# Changing a nanobody against archaeal ribosomal protein uS10

The target is small ribosomal subunit protein uS10, from Archaea.

Target sequence: MKSYIKIRLEADNPEELQYVIDQIMQVAQAYNMKVVGPVPLPTKELKIVTRRTPCGDGSDTYETWRKRIRKRYITIYGDDKSIRNLLKIKVPPTVYIKIKMGQNKAK

Starting nanobody, numbered sequentially like the target: EVQLVESGGGLVQAGGSLGLSCSASGLIFSRNSMGWYRQAPGKQREFVARIYSSGRTYYADTVKGRFTISRDNAKNTVYLQMNSLKPEDTAVYYCSSVTSDWAEYWGQGTLVTVSS

All structures and binding outcomes here are computed predictions, not assay results.

## Trial 1: valine 98 to tryptophan

Binder Val98, in CDR3, packs against target Gln18. The predicted affinity class for this change is severely compromised. No reliable pose emerges, possibly because the indole is too bulky here.

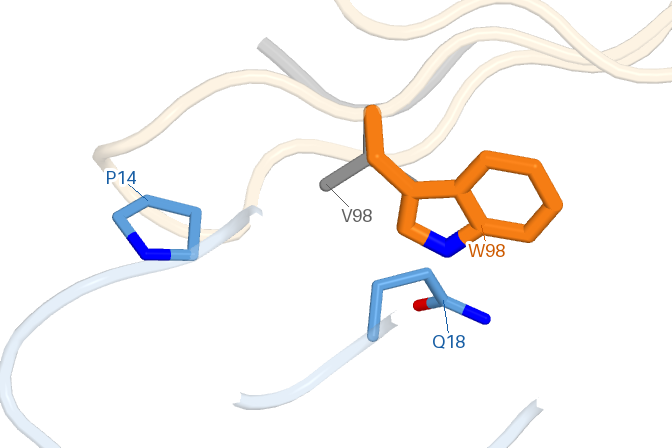
Valine 98 to tryptophan, overlaid on the parent pose near target Pro14 and Gln18 (old side chain gray, new orange, target blue). Dashes in these pictures mark polar contacts in a single prediction; a bond that most other predictions lack is treated as absent in the text.

## Trial 2: asparagine 32 to histidine

Binder Asn32, in CDR1, only grazes target Glu15. The computed verdict on histidine is strongly detrimental. The complex becomes uncertain, which so faint a contact does not explain.

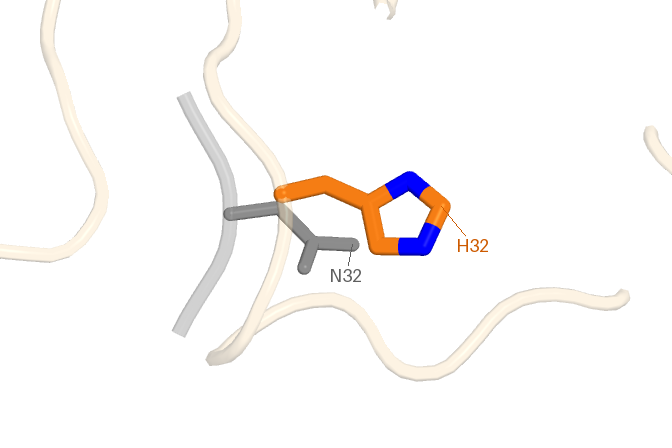
Asparagine 32 to histidine, with no target residue within drawing range.

## Trial 3: tyrosine 58 to asparagine

In CDR2, binder Tyr58 lies against target Tyr19, Asp22 and Gln23. Looking at asparagine, the binding prediction is very unfavorable. No dependable pose remains; a short amide probably cannot cover this helical surface as the ring does.

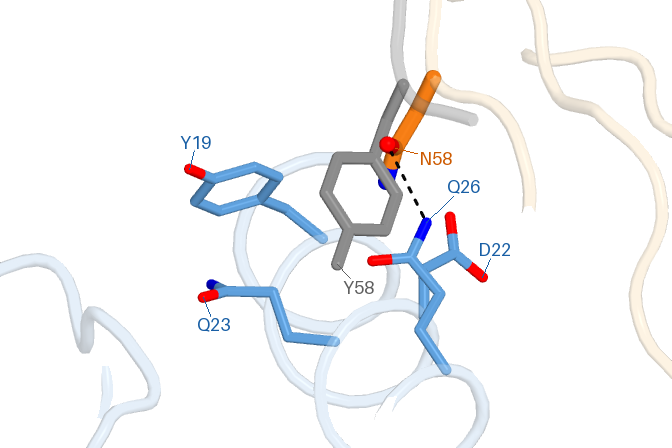
Tyrosine 58 to asparagine, beside target Tyr19, Asp22, Gln23 and Gln26.

## Trial 4: asparagine 32 to aspartate

This change revisits binder Asn32, at the fringe of target Glu15. Aspartate gives essentially no change in predicted binding, and the parent sequence stays. Asp32 also just brushes Glu15, suggesting that keeping asparagine's shape matters more than charge.

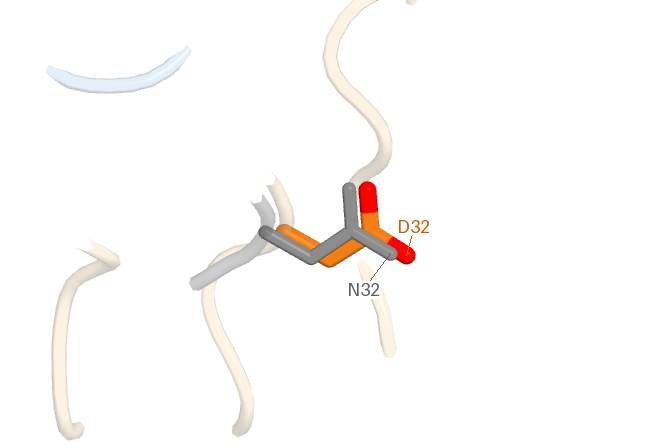
Asparagine 32 to aspartate, with no target residue near enough to show.

## Trial 5: valine 98 to threonine, serine 100 to leucine

In the binder's CDR3, Val98 rests on target Gln18 and Ser100 skims target Pro14. The variant's affinity is estimated to be far below the parent's. It has no trustworthy pose, and either change could be responsible.

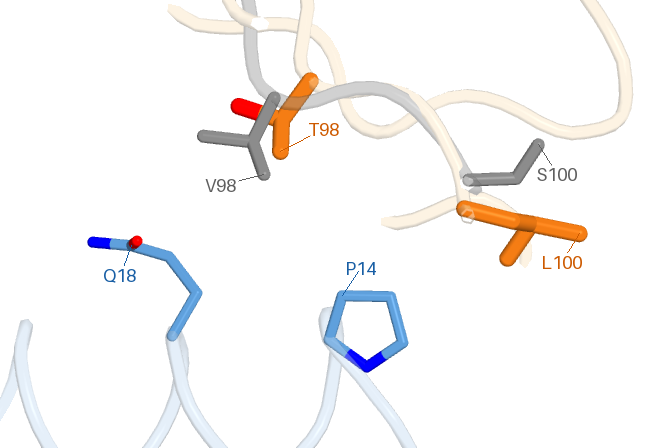
Valine 98 to threonine and serine 100 to leucine, near target Pro14 and Gln18.

## Trial 6: serine 53 to alanine, serine 100 to glutamine

Binder Ser53, in CDR2, hydrogen-bonds to target Glu15 through its side chain and backbone, while Ser100 grazes target Pro14. The predicted affinity class is compromised.

Gln100 packs on Pro14 and hydrogen-bonds to target Arg70 and Arg72, and binder Ser54 takes over the Glu15 bonds. However, binder Ser33 leaves Glu15, and binder Trp102 leaves target Asp12 and Asn13. Those losses may outweigh the gains.

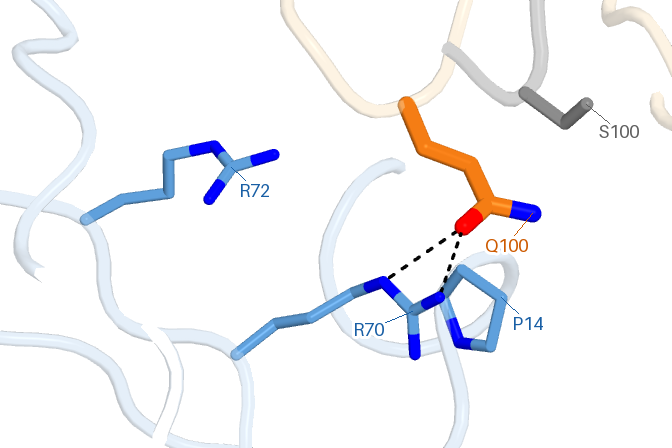
Serine 100 to glutamine near target Pro14, Arg70 and Arg72, with the parent overlaid on the new pose.

## Trial 7: asparagine 32 to lysine, tyrosine 58 to tryptophan

Binder Asn32 hardly reaches target Glu15, whereas Tyr58 covers target Tyr19, Asp22 and Gln23. The modelled verdict is strongly detrimental. Docking becomes uncertain; either larger side chain might fit poorly.

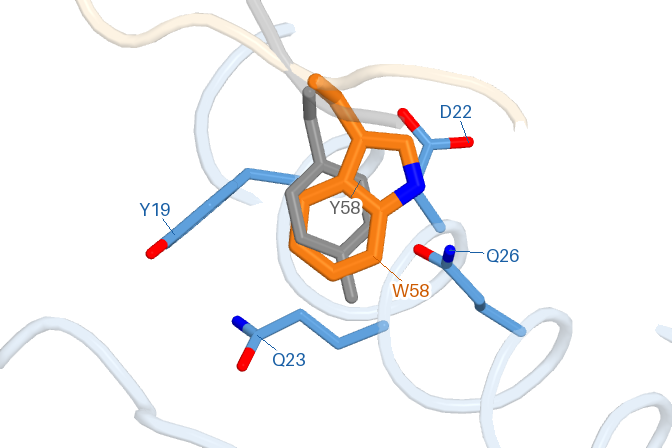
Tyrosine 58 to tryptophan, beside target Tyr19, Asp22, Gln23 and Gln26.

## Trial 8: asparagine 32 to lysine, tyrosine 52 to arginine

Binder Asn32 is peripheral to target Glu15, but CDR2's Tyr52 packs against Glu15 and target Tyr19 and hydrogen-bonds to target Asp22. For this pair, the binding prediction is very unfavorable. No convincing pose forms, so adding positive charge near acidic residues is apparently not enough.

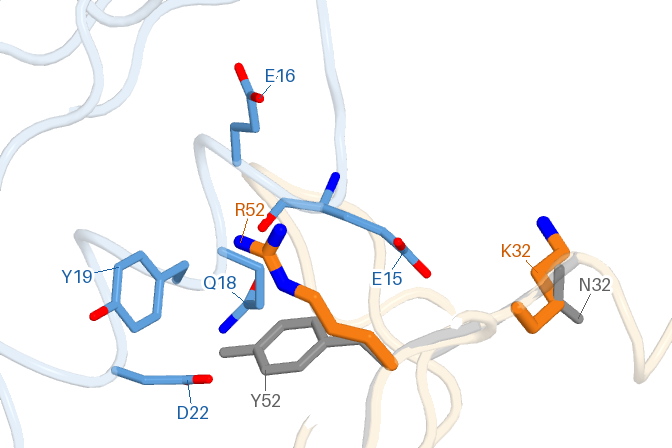
Tyrosine 52 to arginine and asparagine 32 to lysine, overlaid on the parent pose near target Glu15, Tyr19 and Asp22.

## Trial 9: phenylalanine 29 to serine, tyrosine 52 to leucine

Binder Phe29, in CDR1, has no consistent target contact; Tyr52 engages target Glu15, Tyr19 and Asp22. The result is a much worse predicted binder, with no settled pose. Leucine lacks tyrosine's ring and hydroxyl, though losing Phe29 could also destabilize CDR1.

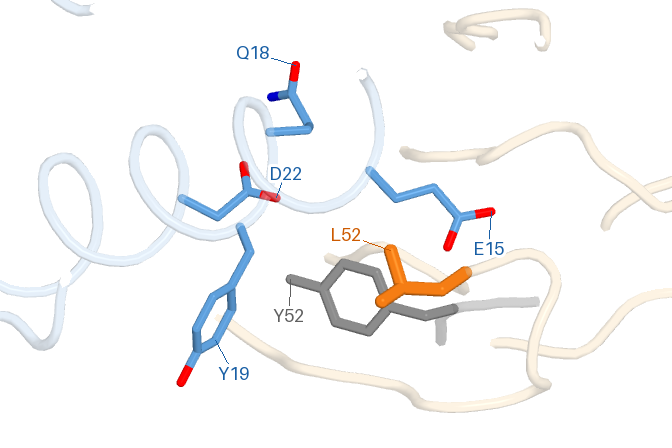
Tyrosine 52 to leucine, near target Glu15, Gln18, Tyr19 and Asp22.

## Trial 10: threonine 99 to asparagine

Binder Thr99, in CDR3, lightly touches target Pro14. The variant's affinity is estimated to be lower than the parent's. Asn99 makes no lasting contact, and binder Ser33 loses target Glu15. Gains elsewhere, including a salt bridge from binder Asp101 to target Arg68, leave the decline hard to explain.

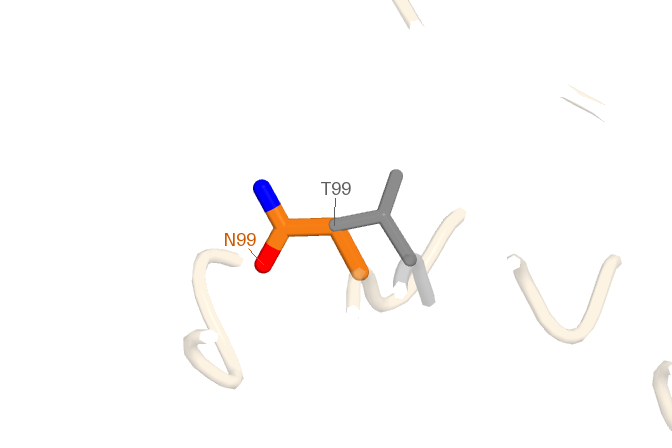
Threonine 99 to asparagine, with no target residue close enough to draw.

## Trial 11: arginine 50 to lysine, tyrosine 59 to arginine

In CDR2, binder Arg50 packs on target Gln18 and Asp22 and salt-bridges to the latter; Tyr59 skims target Gln26. The predicted affinity class is severely compromised, and no credible pose results. Lysine may not reproduce arginine's reach and geometry, but Arg59 could equally be responsible.

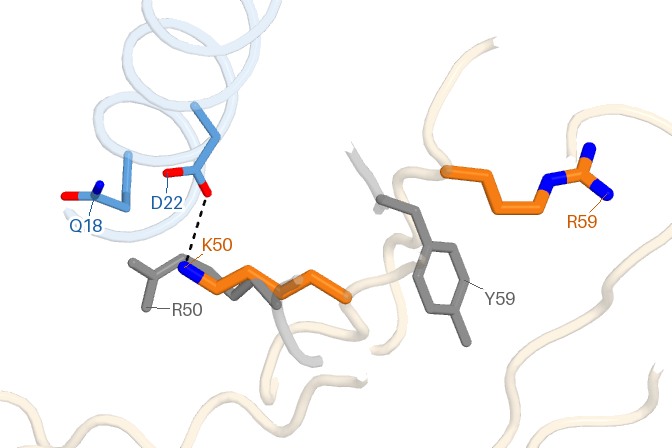
Arginine 50 to lysine and tyrosine 59 to arginine, with target Gln18 and Asp22.

## Trial 12: serine 33 to lysine

Binder Ser33, in CDR1, sits against target Glu15. The computed verdict on lysine is strongly detrimental. The binder cannot be placed reliably, perhaps because a long side chain crowds the helix despite its complementary charge.

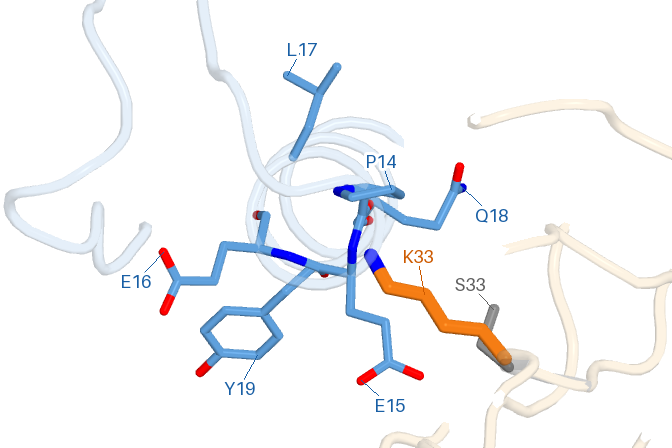
Serine 33 to lysine, overlaid on the parent pose beside target Pro14 through Tyr19.

## Trial 13: tryptophan 102 to asparagine, glutamate 104 to aspartate

In CDR3, binder Trp102 packs against target Ala11 through Pro14, Leu17 and Arg70, while Glu104 makes no stable contact. Looking at both changes, the binding prediction is very favorable, and this variant becomes the parent sequence.

Asn102 packs on Arg70 and hydrogen-bonds to target Arg72 and the backbone of target Lys71. Asp104 forms a salt bridge with Arg72, and binder Ser100 gains a backbone hydrogen bond to Arg70. Short polar and acidic groups seem to suit this basic strand, though neither change is tested alone.

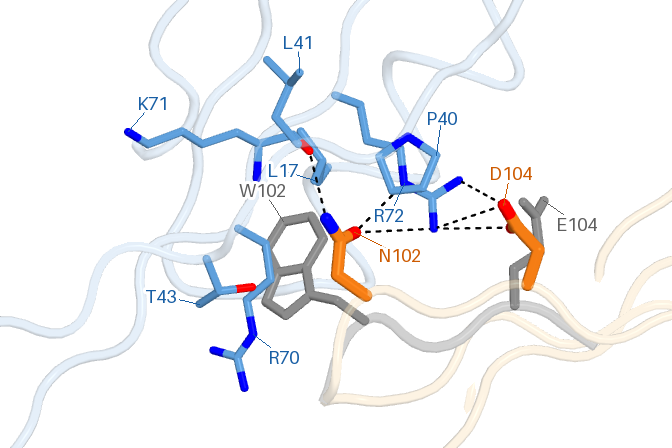
Tryptophan 102 to asparagine and glutamate 104 to aspartate near target Arg70, Lys71 and Arg72, with the earlier binder overlaid on the new pose.

## Trial 14: arginine 31 to leucine, aspartate 104 to tryptophan

Binder Arg31, in CDR1, brushes target Glu15, and Asp104 pairs with target Arg72. Together, the changes give a much worse predicted binder.

Leu31 has no steady contact, Trp104 only grazes target Gln18, and the pose shifts. Framework contacts go too, including binder Gln44 with target Val35 and binder Phe47 with target Asp22. Losing the Arg72 salt bridge plausibly contributes.

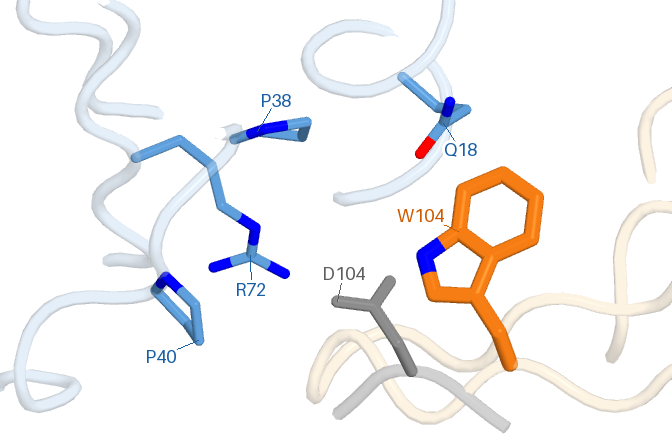
Aspartate 104 to tryptophan, near target Gln18, Pro38, Pro40 and Arg72.

## Trial 15: valine 98 to threonine

In the current parent, binder Val98 lightly touches target Gln18 and Arg72. The threonine variant's affinity is estimated to be far below the parent's. Thr98 still grazes Gln18, but binder Asn102 loses hydrogen bonds to target Lys71 and Arg72. Threonine is valine's size, so a small nonpolar group may be what positions CDR3.

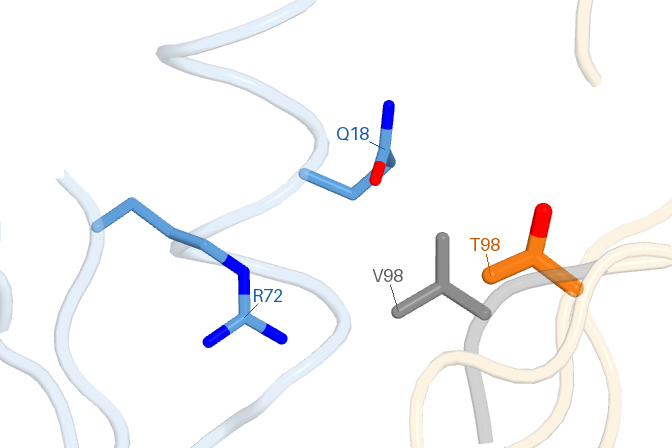
Valine 98 to threonine, near target Gln18 and Arg72.

## Trial 16: asparagine 32 to histidine, serine 100 to asparagine

Binder Asn32 skims target Glu15, and Ser100's backbone hydrogen-bonds to target Arg70. The predicted affinity class is severely compromised, with no reliable pose. His32 alone did likewise earlier, so this says little about Asn100.

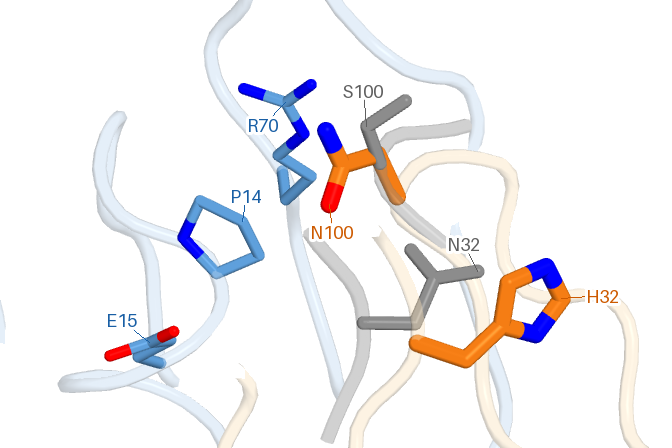
Serine 100 to asparagine and asparagine 32 to histidine, with target Pro14, Glu15 and Arg70.

## Trial 17: serine 53 to alanine

Binder Ser53 hydrogen-bonds to target Glu15 through its hydroxyl and backbone. The computed verdict on alanine is beneficial, and the change is kept.

Ala53 hardly touches Glu15, but binder Ser54 assumes the bonding role and binder Tyr52 adds packing on target Gln18. CDR2 may sit better this way. The same handover occurs in trial 6, where Gln100 or the older CDR3 may have masked a benefit.

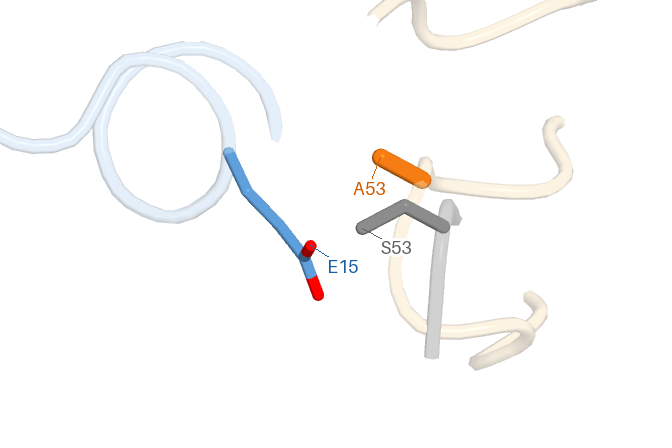
Serine 53 to alanine, beside target Glu15.

## What this target wants

The best design combines serine 53 to alanine, tryptophan 102 to asparagine and glutamate 104 to aspartate. It has a confidently modelled interface and far better predicted binding than the start.

Final sequence: EVQLVESGGGLVQAGGSLGLSCSASGLIFSRNSMGWYRQAPGKQREFVARIYASGRTYYADTVKGRFTISRDNAKNTVYLQMNSLKPEDTAVYYCSSVTSDNADYWGQGTLVTVSS

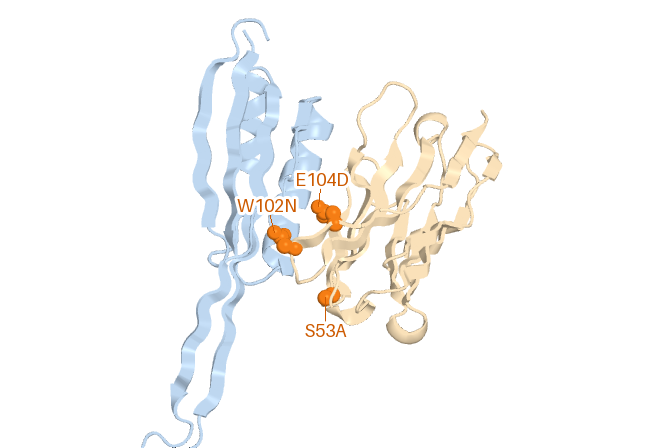
The final complex, with target pale blue, binder pale orange and changed side chains as orange spheres.

Along the target helix, the predictions favor keeping the binder's aromatic Tyr52 and Tyr58 over target Tyr19 and Asp22, with binder Arg50 paired to Asp22. Alanine suits binder position 53, leaving Ser54 to bond with target Glu15 while binder Arg56 salt-bridges to Glu15 and Glu16. The framework's Gln44, Phe47 and Asp61, never varied, hydrogen-bond to target Val35, Gln29 and Gln26, respectively.

At the target's Arg70 to Arg72 strand, the predictions favor short polar and acidic partners, binder Asn102 and Asp104 together, with Ser100, Thr99 and the small, nonpolar Val98 retained.

They disfavor histidine at binder position 32, lysine at 33, asparagine at 58 or 99, and bulk or polarity at 98. Even lightly contacting positions deserve caution, since changes there can sharply lower predicted binding.